An arginine on a helix of the target, a lipoprotein from Hyphomicrobiales, faces heavy-chain aspartates in the starting model of this antibody Fv. Structures and outcomes here are all computed, and no assay has tested them.

Target sequence: MKISRAGVRLPFILSATVFLTGCLAPVTIDADITTDGYDYTLRVESTLADPRAAMAAAEGRLSAQDDENARLMAANDADLPGFERFEYLGDGRFAVVVNLSGTLEAAGQGAGFPNTRRGTGTDNYLRIERAEDGTIEISSPEIPARNLAQLEALPFRPSGEVRVTPAPTDRVVEHNADRTPAIPDRAYVWTLGSWEDRISIRIAPQDDSAER

Starting antibody: VH: EVQLQESGPSLVKPSQTLSLTCSVTGDSITFNDASWIRKFPGNKLEYMGYIFLDIYTEYHPSLKSRISITRDTSKNQHYLQLSSVTTEDTATYYCANDDLDYWGEGTLVTVSA VL: DIVLTQSPATLSVTPGDSVSLSCRASQSIKFVIHWYQQKSHESPRLLIKYNKNLESGIPSRFSGSGSGTDFTLSINSVETEDFGMYFCQQPSFSLMTFGGGTKLEIK

Backbone model:
């Protein structure tokens, strides 16, 4: 089996369609997200896997050429914006460190992980978006039950931790975090262990700008 | 041996929706990217888009408003729908898997009034 | 979008000749180019990944060279089975794009 990477282009026209560029899925994820108004930072340390290569590796079917192609893919993507590390680990797995920051200047703008495409995107496993009502939504996409069954057949599942720390002056409208802030730790925290785990938090910037 | 085969109408009228099926044998499509490519008269190839894990898609920007790629892993098939076709959509349509390593035989679709 | 321009459009040769087919990218794609062959009435066949990596079963007379924006597919001593269309493709910057193709035909 060959490790493959479909050519990926982030659309300039936003749509309701969810994208996964590079076809890489999380094995481990350790994410720290901060927001302050519409400014954000996103730092992720993660091991990602190509599902085809991971299945082949589990069955002892990866060739030396498959490993070389995966290494070349990682080298080609290592200078994508925000990537501090993109390294092939063998067995279809990649170590990545992403460090992004920006400002959501208009509704519909966002960022995501693992965004392995040039430019910006709002899709992938973990997304940060500015909604029409002026709130910031940080979420993982809902995975349909049929896709969940397919993901559960993989020889790995996501584990790790996601932390979101909004500015003290901003209001958290709703969330499904496993843990909420307790002094001195101001983060909302999710502990991941399965494909079914979902992340959702909605933040209204500044106390005086209550959402309509 | 992995084999892909396109099926569907060879003639479609303008403004209709073109619907094609790719049937795959010899391997499961579950963890493969499923792609569609077309070749115009004059030998120009255009990558139309792909789907992965039923919810991950990317489409050519010029087609984005009228293309849909879907799949059914229980039938080991993936599908192309292209709405509002014109005579400029006349082409040989190919399906492909595994980052274009495996291609179907191609099916000529003519869009004619 | 990255535009790939292939030249010449047609190359007429005799079996035994050595040839070079050009592909130029509108902006740097580093080393990330694939080459395909399409014979009459067949689907495209992948020859080379990442400029230099021959696919299994492809004869060693095929080779790729270049980097950045200028790439070449070389066929050392063309055989009769080599006639057909050749396409370059960039697979990872923007949506995938193909070059316009070079037809290799018998003189």
């Amino acid at each position: 089996m060959k490790i493959s990477r479909a050519g990926v282009r982030l659309p300039f026209i936003l749509s309701a369609t969810v994208f996964l560029t590079g076809c890489l899925a999380p094995v481990t994820i350790d994410a720290d997200i901060t927001t302050d108004g519409y400014d954000y930072t996103l730092r992720v340390e993660s091991t990602l896997a190509d599902p085809r290569a991971a299945m082949a590796a589990a069955e002892g079917r990866l060739s030396a050429q498959d490993d070389e192609n995966a290494r070349l893919m990682a080298a080609n993507d290592a200078d994508l914006p925000g990537f501090e590390r993109f390294e092939y680990l063998g067995d279809g797995r990649f170590a990545v460190v992403v460090n992004l920051s920006g400002t959501l200047e208009a509704a519909g703008q966002g960022a995501g992980f693992p965004n392995t495409r040039r430019g910006t995107g709002t899709d992938n496993y973990l997304r940060i978006e500015r909604a029409e009502d002026g709130t910031i939504e940080i979420s993982s996409p809902e995975i349909p039950a049929r896709n969940l069954a397919q993901l559960e057949a993989l020889p790995f599942r996501p584990s790790g931790e996601v932390r979101v720390t909004p500015a003290p002056t901003d209001r958290v409208v709703e969330h499904n975090a496993d843990r909420t802030p307790a002094i001195p730790d101001r983060a909302y925290v999710w502990t991941l262990g399965s494909w079914e785990d979902r992340i959702s938090i909605r933040i209204a910037p500044q106390d005086d700008s209550a959402e309509r | 041996e992995v084999q892909l085969q396109e099926s569907g109408p060879s003639l479609v009228k303008p403004s209709q929706t073109l619907s094609l099926t790719c049937s795959v044998t010899g391997d499961s499509i579950t963890f493969n990217d499923a792609s569609w490519i077309r070749k115009f008269p004059g030998n120009k190839l255009e990558y139309m888009g792909y789907i992965f894990l039923d919810i991950y898609t990317e489409y050519h920007p010029s087609l984005k408003s009228r293309i849909s790629i879907t799949r059914d892993t229980s039938k080991n098939q993936h599908y192309l729908q292209l709405s509002s076709v014109t005579t400029e959509d006349t082409a040989t349509y190919y399906c492909a898997n595994d980052d274009l390593d495996y291609w179907g035989e191609g099916t000529l679709v003519t869009v004619s009034a | 979008d990255i535009v790939l321009t292939q030249s010449p459009a047609t190359l007429s040769v005799t079996p035994g000749d050595s040839v070079s087919l050009s592909c130029r990218a509108s902006q740097s794609i580093k080393f990330v180019i694939h080459w395909y062959q399409q014979k009459s009435h067949e689907s495209p066949r992948l020859l080379i990944k990442y400029n230099k990596n021959l696919e299994s079963g492809i004869p060693s007379r095929f080779s790729g060279s270049g980097s950045g924006t200028d790439f070449t597919l070389s066929i050392n001593s063309v055989e009769t089975e080599d006639f057909g269309m050749y396409f370059c493709q960039q697979p990872s910057f923007s949506l995938m794009t193909f070059g316009g193709g070079t037809k290799l035909e018998i003189k």

Numbering is sequential along each chain. Antibody residues are marked heavy or light, and unmarked ones, such as that arginine, Arg52, are the target's. Each variant is compared with the parent, the best design so far.

The first variant changes heavy aspartate 99 to leucine and light serine 92 to histidine. The aspartate grazes Arg52, and the serine hydrogen-bonds to Asn76. Predicted affinity decreases. The model cannot place this variant reliably, so contacts offer no explanation.

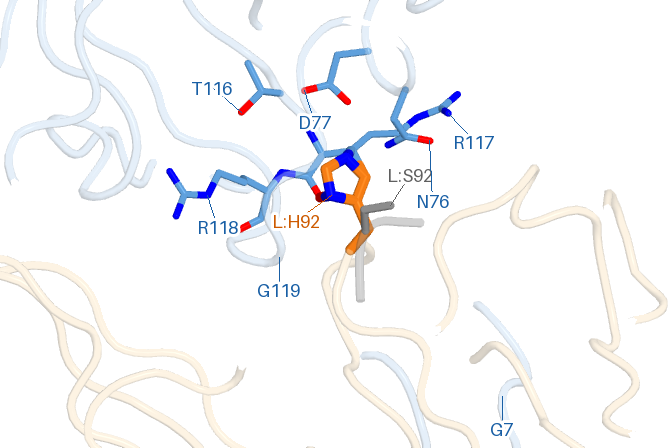
Light serine 92 to histidine near Asn76 and Arg118, with the old side chain gray, the new one orange and target residues blue. Throughout, dashed lines are the polar contacts of just the one model drawn; only those that persist from model to model count as bonds in the text.

Heavy leucine 53 to phenylalanine is paired with light asparagine 53 to serine. The leucine lies against Leu151, while the asparagine hydrogen-bonds to Asn69. This variant is expected to be a weaker binder. Its placement is uncertain, but the ring may fit poorly, or serine may be too short to reach Asn69.

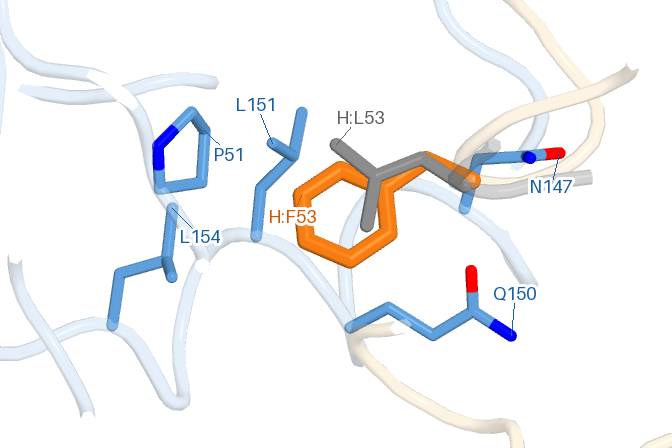
Heavy leucine 53 to phenylalanine near Asn147, Gln150 and Leu151.

Next come light glutamate 55 to glutamine and light phenylalanine 93 to glutamate. The original glutamate has no steady partner, and the ring rests on Arg118. The result is a predicted gain, and this variant becomes the parent. The antibody shifts, light Gln55 hydrogen-bonds to Asn69, and light Glu93 only brushes Arg118. A neutral amide may suit a helix bearing Asp66 and Glu68 better than an acid does, though either substitution could be responsible.

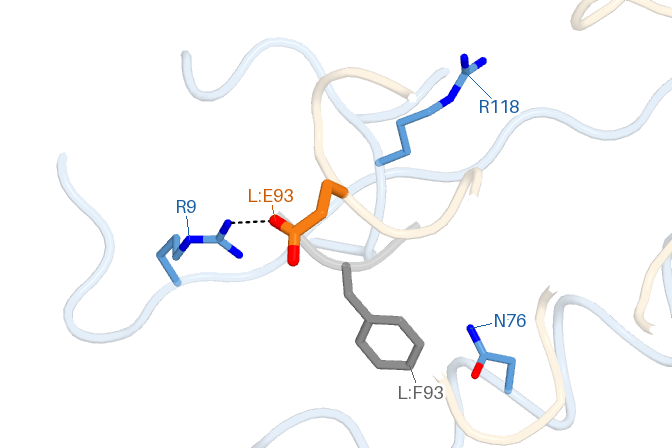
Light phenylalanine 93 to glutamate near Asn76 and Arg118.

Light tyrosine 50 to glutamine accompanies light asparagine 53 to lysine. The tyrosine covers Asn69, Leu72 and Met73, and the asparagine touches Glu68 and bonds to Asn69. Predicted binding is sharply reduced. No dependable complex emerges; plausibly, the pair removes both a broad packing surface and a well-placed polar group.

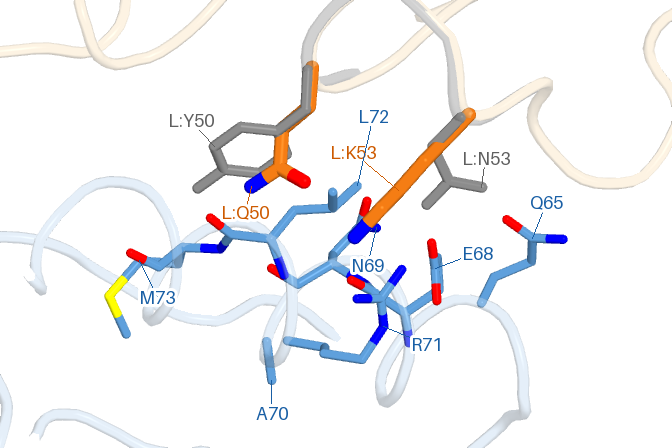
Light tyrosine 50 to glutamine and asparagine 53 to lysine, overlaid on the parent's pose near Glu68, Asn69, Leu72 and Met73.

Another variant takes light lysine 30 to threonine and light serine 94 to glutamate. The lysine bonds to Asn76 and forms a salt bridge with Asp79, whereas the serine skims Arg117 and Arg118. Predicted binding is essentially unchanged, and the parent stays. In a shifted pose, light Thr30 has no steady contact and light Glu94 lies loosely by Gly119 and Thr120. The salt bridge seems dispensable here, perhaps offset by new contacts such as heavy Phe31 against Leu151.

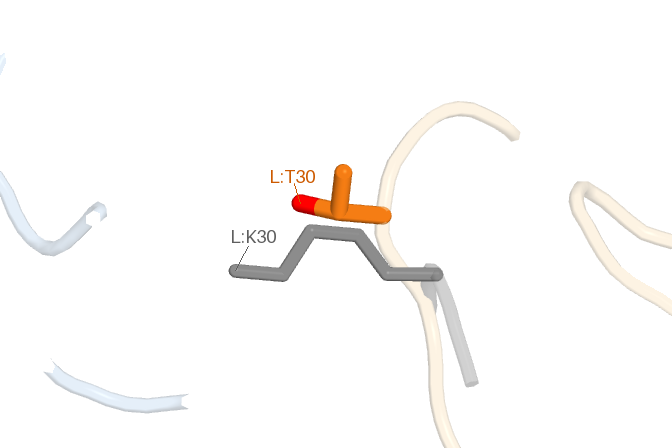
Light lysine 30 to threonine, with the parent overlaid on the new pose and no target residue near enough to draw.

In light CDR1, phenylalanine 31 to isoleucine joins valine 32 to alanine. The ring contacts Leu72, Ala75 and Asn76, and the valine also meets Asn76. Predicted affinity increases, making this the new parent. Light Ile31 keeps Leu72 and Asn76 and adds a backbone hydrogen bond to the latter, which light Ala32 scarcely touches. Together, the smaller side chains may let the loop settle against the helix. As the antibody moves, heavy Tyr56 also reaches Asp123.

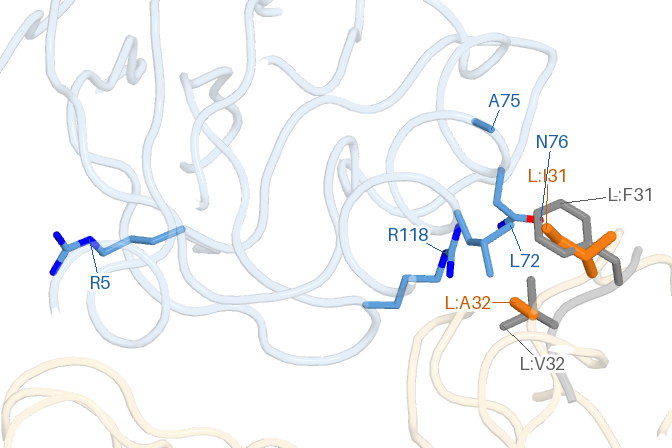
Light phenylalanine 31 to isoleucine and valine 32 to alanine beside Leu72, Ala75 and Asn76.

Heavy CDR2 receives phenylalanine 52 to valine and isoleucine 55 to valine. The former packs against Cys23 and Pro51, the latter against Pro144. A predicted loss follows. Heavy Val52 hardly reaches Cys23, and heavy Val55 has no lasting contact, suggesting that these nonpolar surfaces need more bulk. The altered pose also breaks the salt bridge from heavy Asp98 to Arg52 and the hydrogen bond from heavy Arg71 to Gln150.

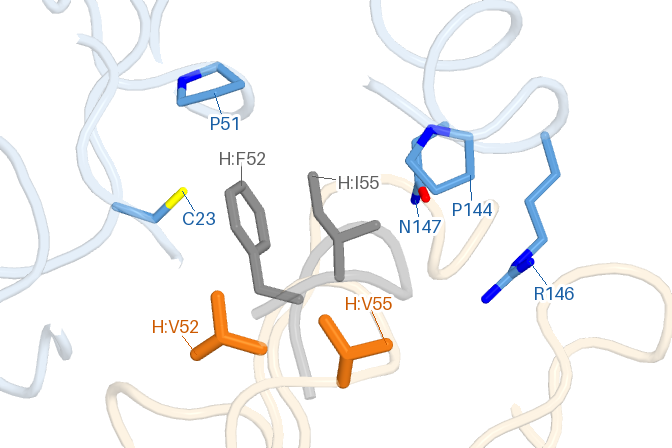
Heavy phenylalanine 52 and isoleucine 55, each changed to valine, near Cys23, Pro51 and Pro144.

Heavy asparagine 32 to glutamate is combined with light isoleucine 31 to asparagine. The heavy residue just grazes Arg52, while the light one packs on Leu72 and Asn76. The variant is expected to be a much weaker binder. Heavy Glu32 lies against Arg52 without forming a salt bridge. Light Asn31 retains the backbone bond to Asn76 but loses the packing, probably because a polar amide makes a poor partner for Leu72.

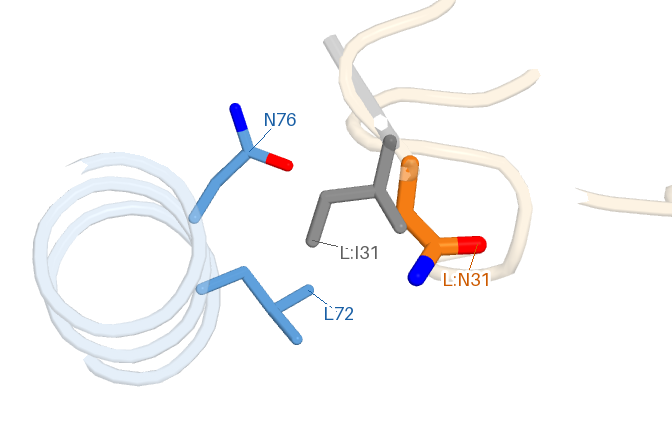
Light isoleucine 31 to asparagine beside Leu72 and Asn76.

The following substitutions are light alanine 32 to glycine and light tyrosine 50 to valine. The alanine is marginally in contact with Asn76, and the tyrosine spans Asn69, Leu72 and Met73. Predicted affinity decreases steeply, and the model finds no convincing placement. Valine probably cannot cover what the ring does, and glycine may loosen its loop.

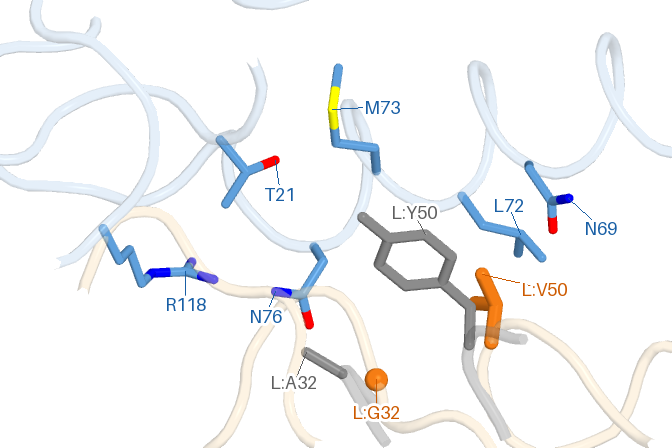
Light alanine 32 to glycine and tyrosine 50 to valine, overlaid on the parent's pose near Asn69, Leu72, Met73 and Asn76.

Heavy glutamate 58 to glycine comes with light tyrosine 50 to tryptophan. The glutamate rests on Gly119, and the tyrosine on the helix around Leu72. Predicted binding holds level, so the parent is retained. Heavy Gly58 loses contact, but light Trp50 preserves the tyrosine's packing, extends it to Asn76 and hydrogen-bonds to the Asn69 backbone. Set beside the glutamine and valine variants, this suggests that light position 50 needs a large aromatic face.

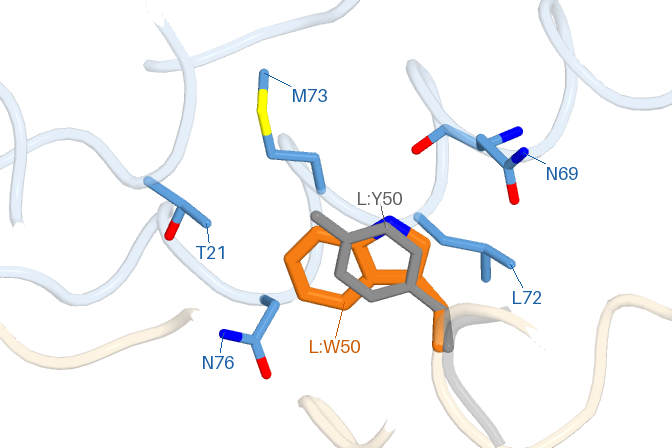
Light tyrosine 50 to tryptophan with Asn69, Leu72, Met73 and Asn76.

Heavy phenylalanine 31 to arginine is tried with light serine 92 to glycine. The ring nestles among Pro51, Met55, Gln150, Leu151 and Leu154, while the serine sits at the fringe, by Thr21 and Arg118. There is a large predicted loss. Without a trustworthy structure the cause is uncertain, but a positive charge should be costly in a mostly hydrophobic patch next to Arg52.

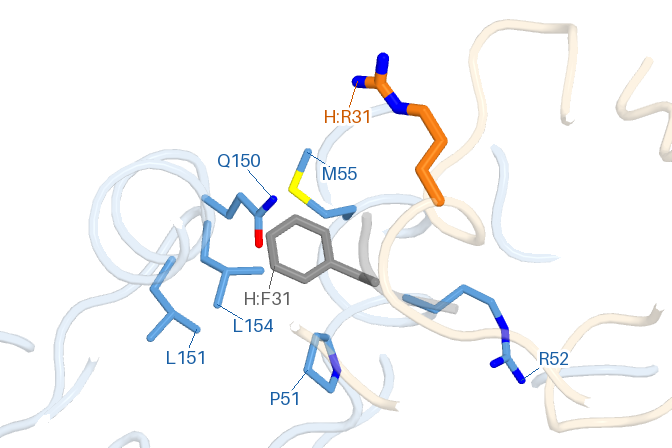
Heavy phenylalanine 31 to arginine, overlaid on the parent's pose among Pro51, Arg52, Met55, Leu151 and Leu154.

Light asparagine 53 to aspartate is made alongside light glutamine 55 to tyrosine. Both amides hydrogen-bond to Asn69, and the asparagine also touches Glu68 and bonds to the Gln65 backbone. Predicted binding is greatly reduced. The antibody shifts, and neither new residue holds a contact, a loss that new heavy-chain bonds to Arg52 do not make up. Aspartate cannot donate hydrogen bonds and may be repelled by Glu68, while tyrosine may be too bulky.

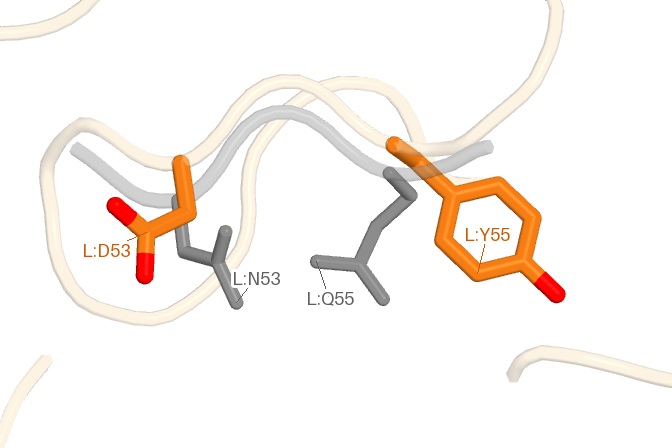
Light asparagine 53 to aspartate and glutamine 55 to tyrosine, with the parent overlaid on the new pose and no target residue within drawing range.

A further variant has heavy glutamate 58 to threonine and light leucine 54 to valine. These residues lie against Gly119 and loosely beside Gln65, respectively. Predicted affinity stays about the same, as the parent does. Heavy Thr58 packs on Arg118, and light Val54 still only skims Gln65. With glycine also tolerated, heavy position 58 appears undemanding.

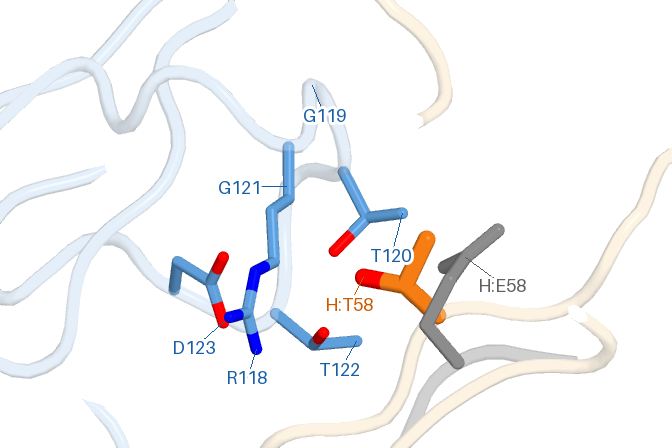
Heavy glutamate 58 to threonine beside the loop from Arg118 to Asp123.

Light lysine 30 to glutamate goes with light proline 91 to aspartate. The lysine engages Asn76 and pairs with Asp79, and the proline brushes Arg118. A far weaker binder is predicted. In the shifted complex, light Glu30 sits near the like charge of Asp79, and the backbone of light Asp91 bonds to Arg5. Since the threonine variant tolerates losing the lysine, repulsion or a loop reshaped without its proline is a likelier cause than the missing salt bridge.

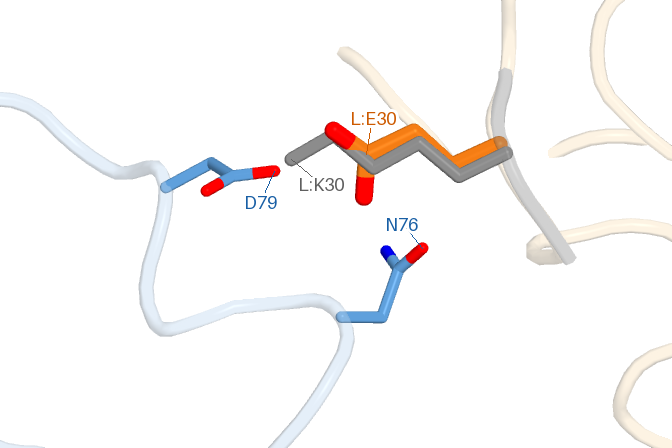
Light lysine 30 to glutamate near Asn76 and Asp79, with the parent overlaid on the new pose.

Heavy leucine 53 to glutamate is coupled with heavy tyrosine 56 to aspartate. The leucine's backbone bonds to Asn147, and the tyrosine leans on Asp123. Predicted affinity decreases. Heavy Glu53 bonds to and packs on Asn147, but heavy Asp56 has no steady partner, perhaps being repelled by Asp123. The accompanying shift costs heavy Phe31 its contacts with Gln150 and Leu154, and heavy Arg71 its bond to Gln150.

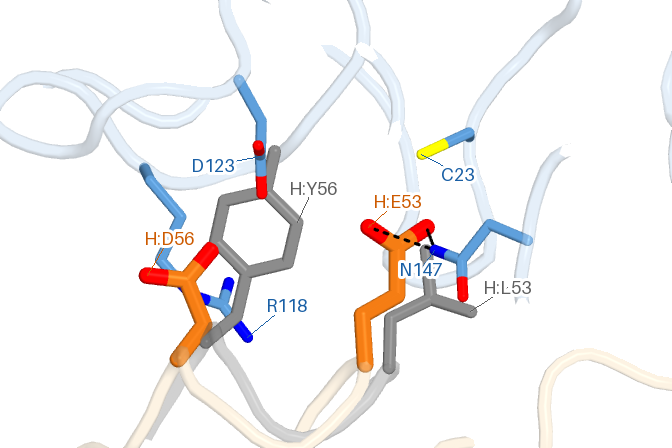
Heavy leucine 53 to glutamate and tyrosine 56 to aspartate near Asp123 and Asn147, with the parent overlaid on the new pose.

The best design overall carries Ile31, Ala32, Gln55 and Glu93, all in the light chain. It is expected to be a much stronger binder than the starting antibody, although its modelled interface is only moderately confident.

Final antibody: VH: EVQLQESGPSLVKPSQTLSLTCSVTGDSITFNDASWIRKFPGNKLEYMGYIFLDIYTEYHPSLKSRISITRDTSKNQHYLQLSSVTTEDTATYYCANDDLDYWGEGTLVTVSA VL: DIVLTQSPATLSVTPGDSVSLSCRASQSIKIAIHWYQQKSHESPRLLIKYNKNLQSGIPSRFSGSGSGTDFTLSINSVETEDFGMYFCQQPSESLMTFGGGTKLEIK

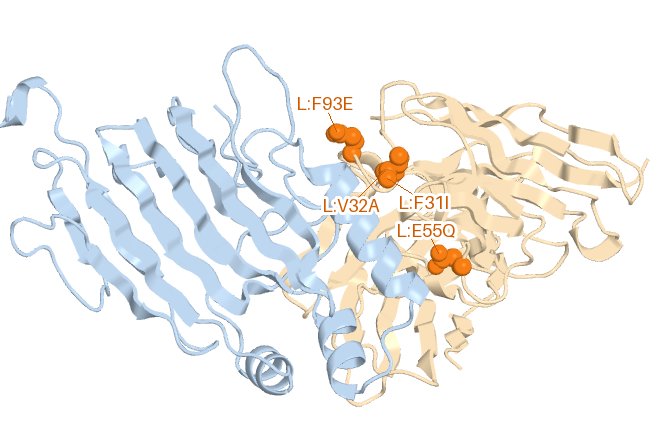
The final complex, with the target pale blue, the antibody pale orange and the substituted side chains as orange spheres.

Because substitutions come in pairs, each position's role remains an inference. In the heavy chain, the predictions favor Phe31 in the hydrophobic patch around Met55 and Leu151, bulky nonpolar residues at 52 and 55, and Tyr56 against Asp123. They retain heavy Asp33 and Asp98 opposite Arg52, and heavy Arg71 bonded to Gln150, a link lost in several variants with lower predicted affinity.

In the light chain, they favor a large aromatic at 50, neutral amides at 53 and 55 for Asn69, and isoleucine and alanine at 31 and 32 by Leu72 and Asn76. Heavy 58 and light 54 and 94 seem more forgiving. The predictions argue against shrinking the aromatics at heavy 52 and light 50, placing polar or charged groups on the hydrophobic patches, and bringing acids toward Glu68, Asp79 or Asp123.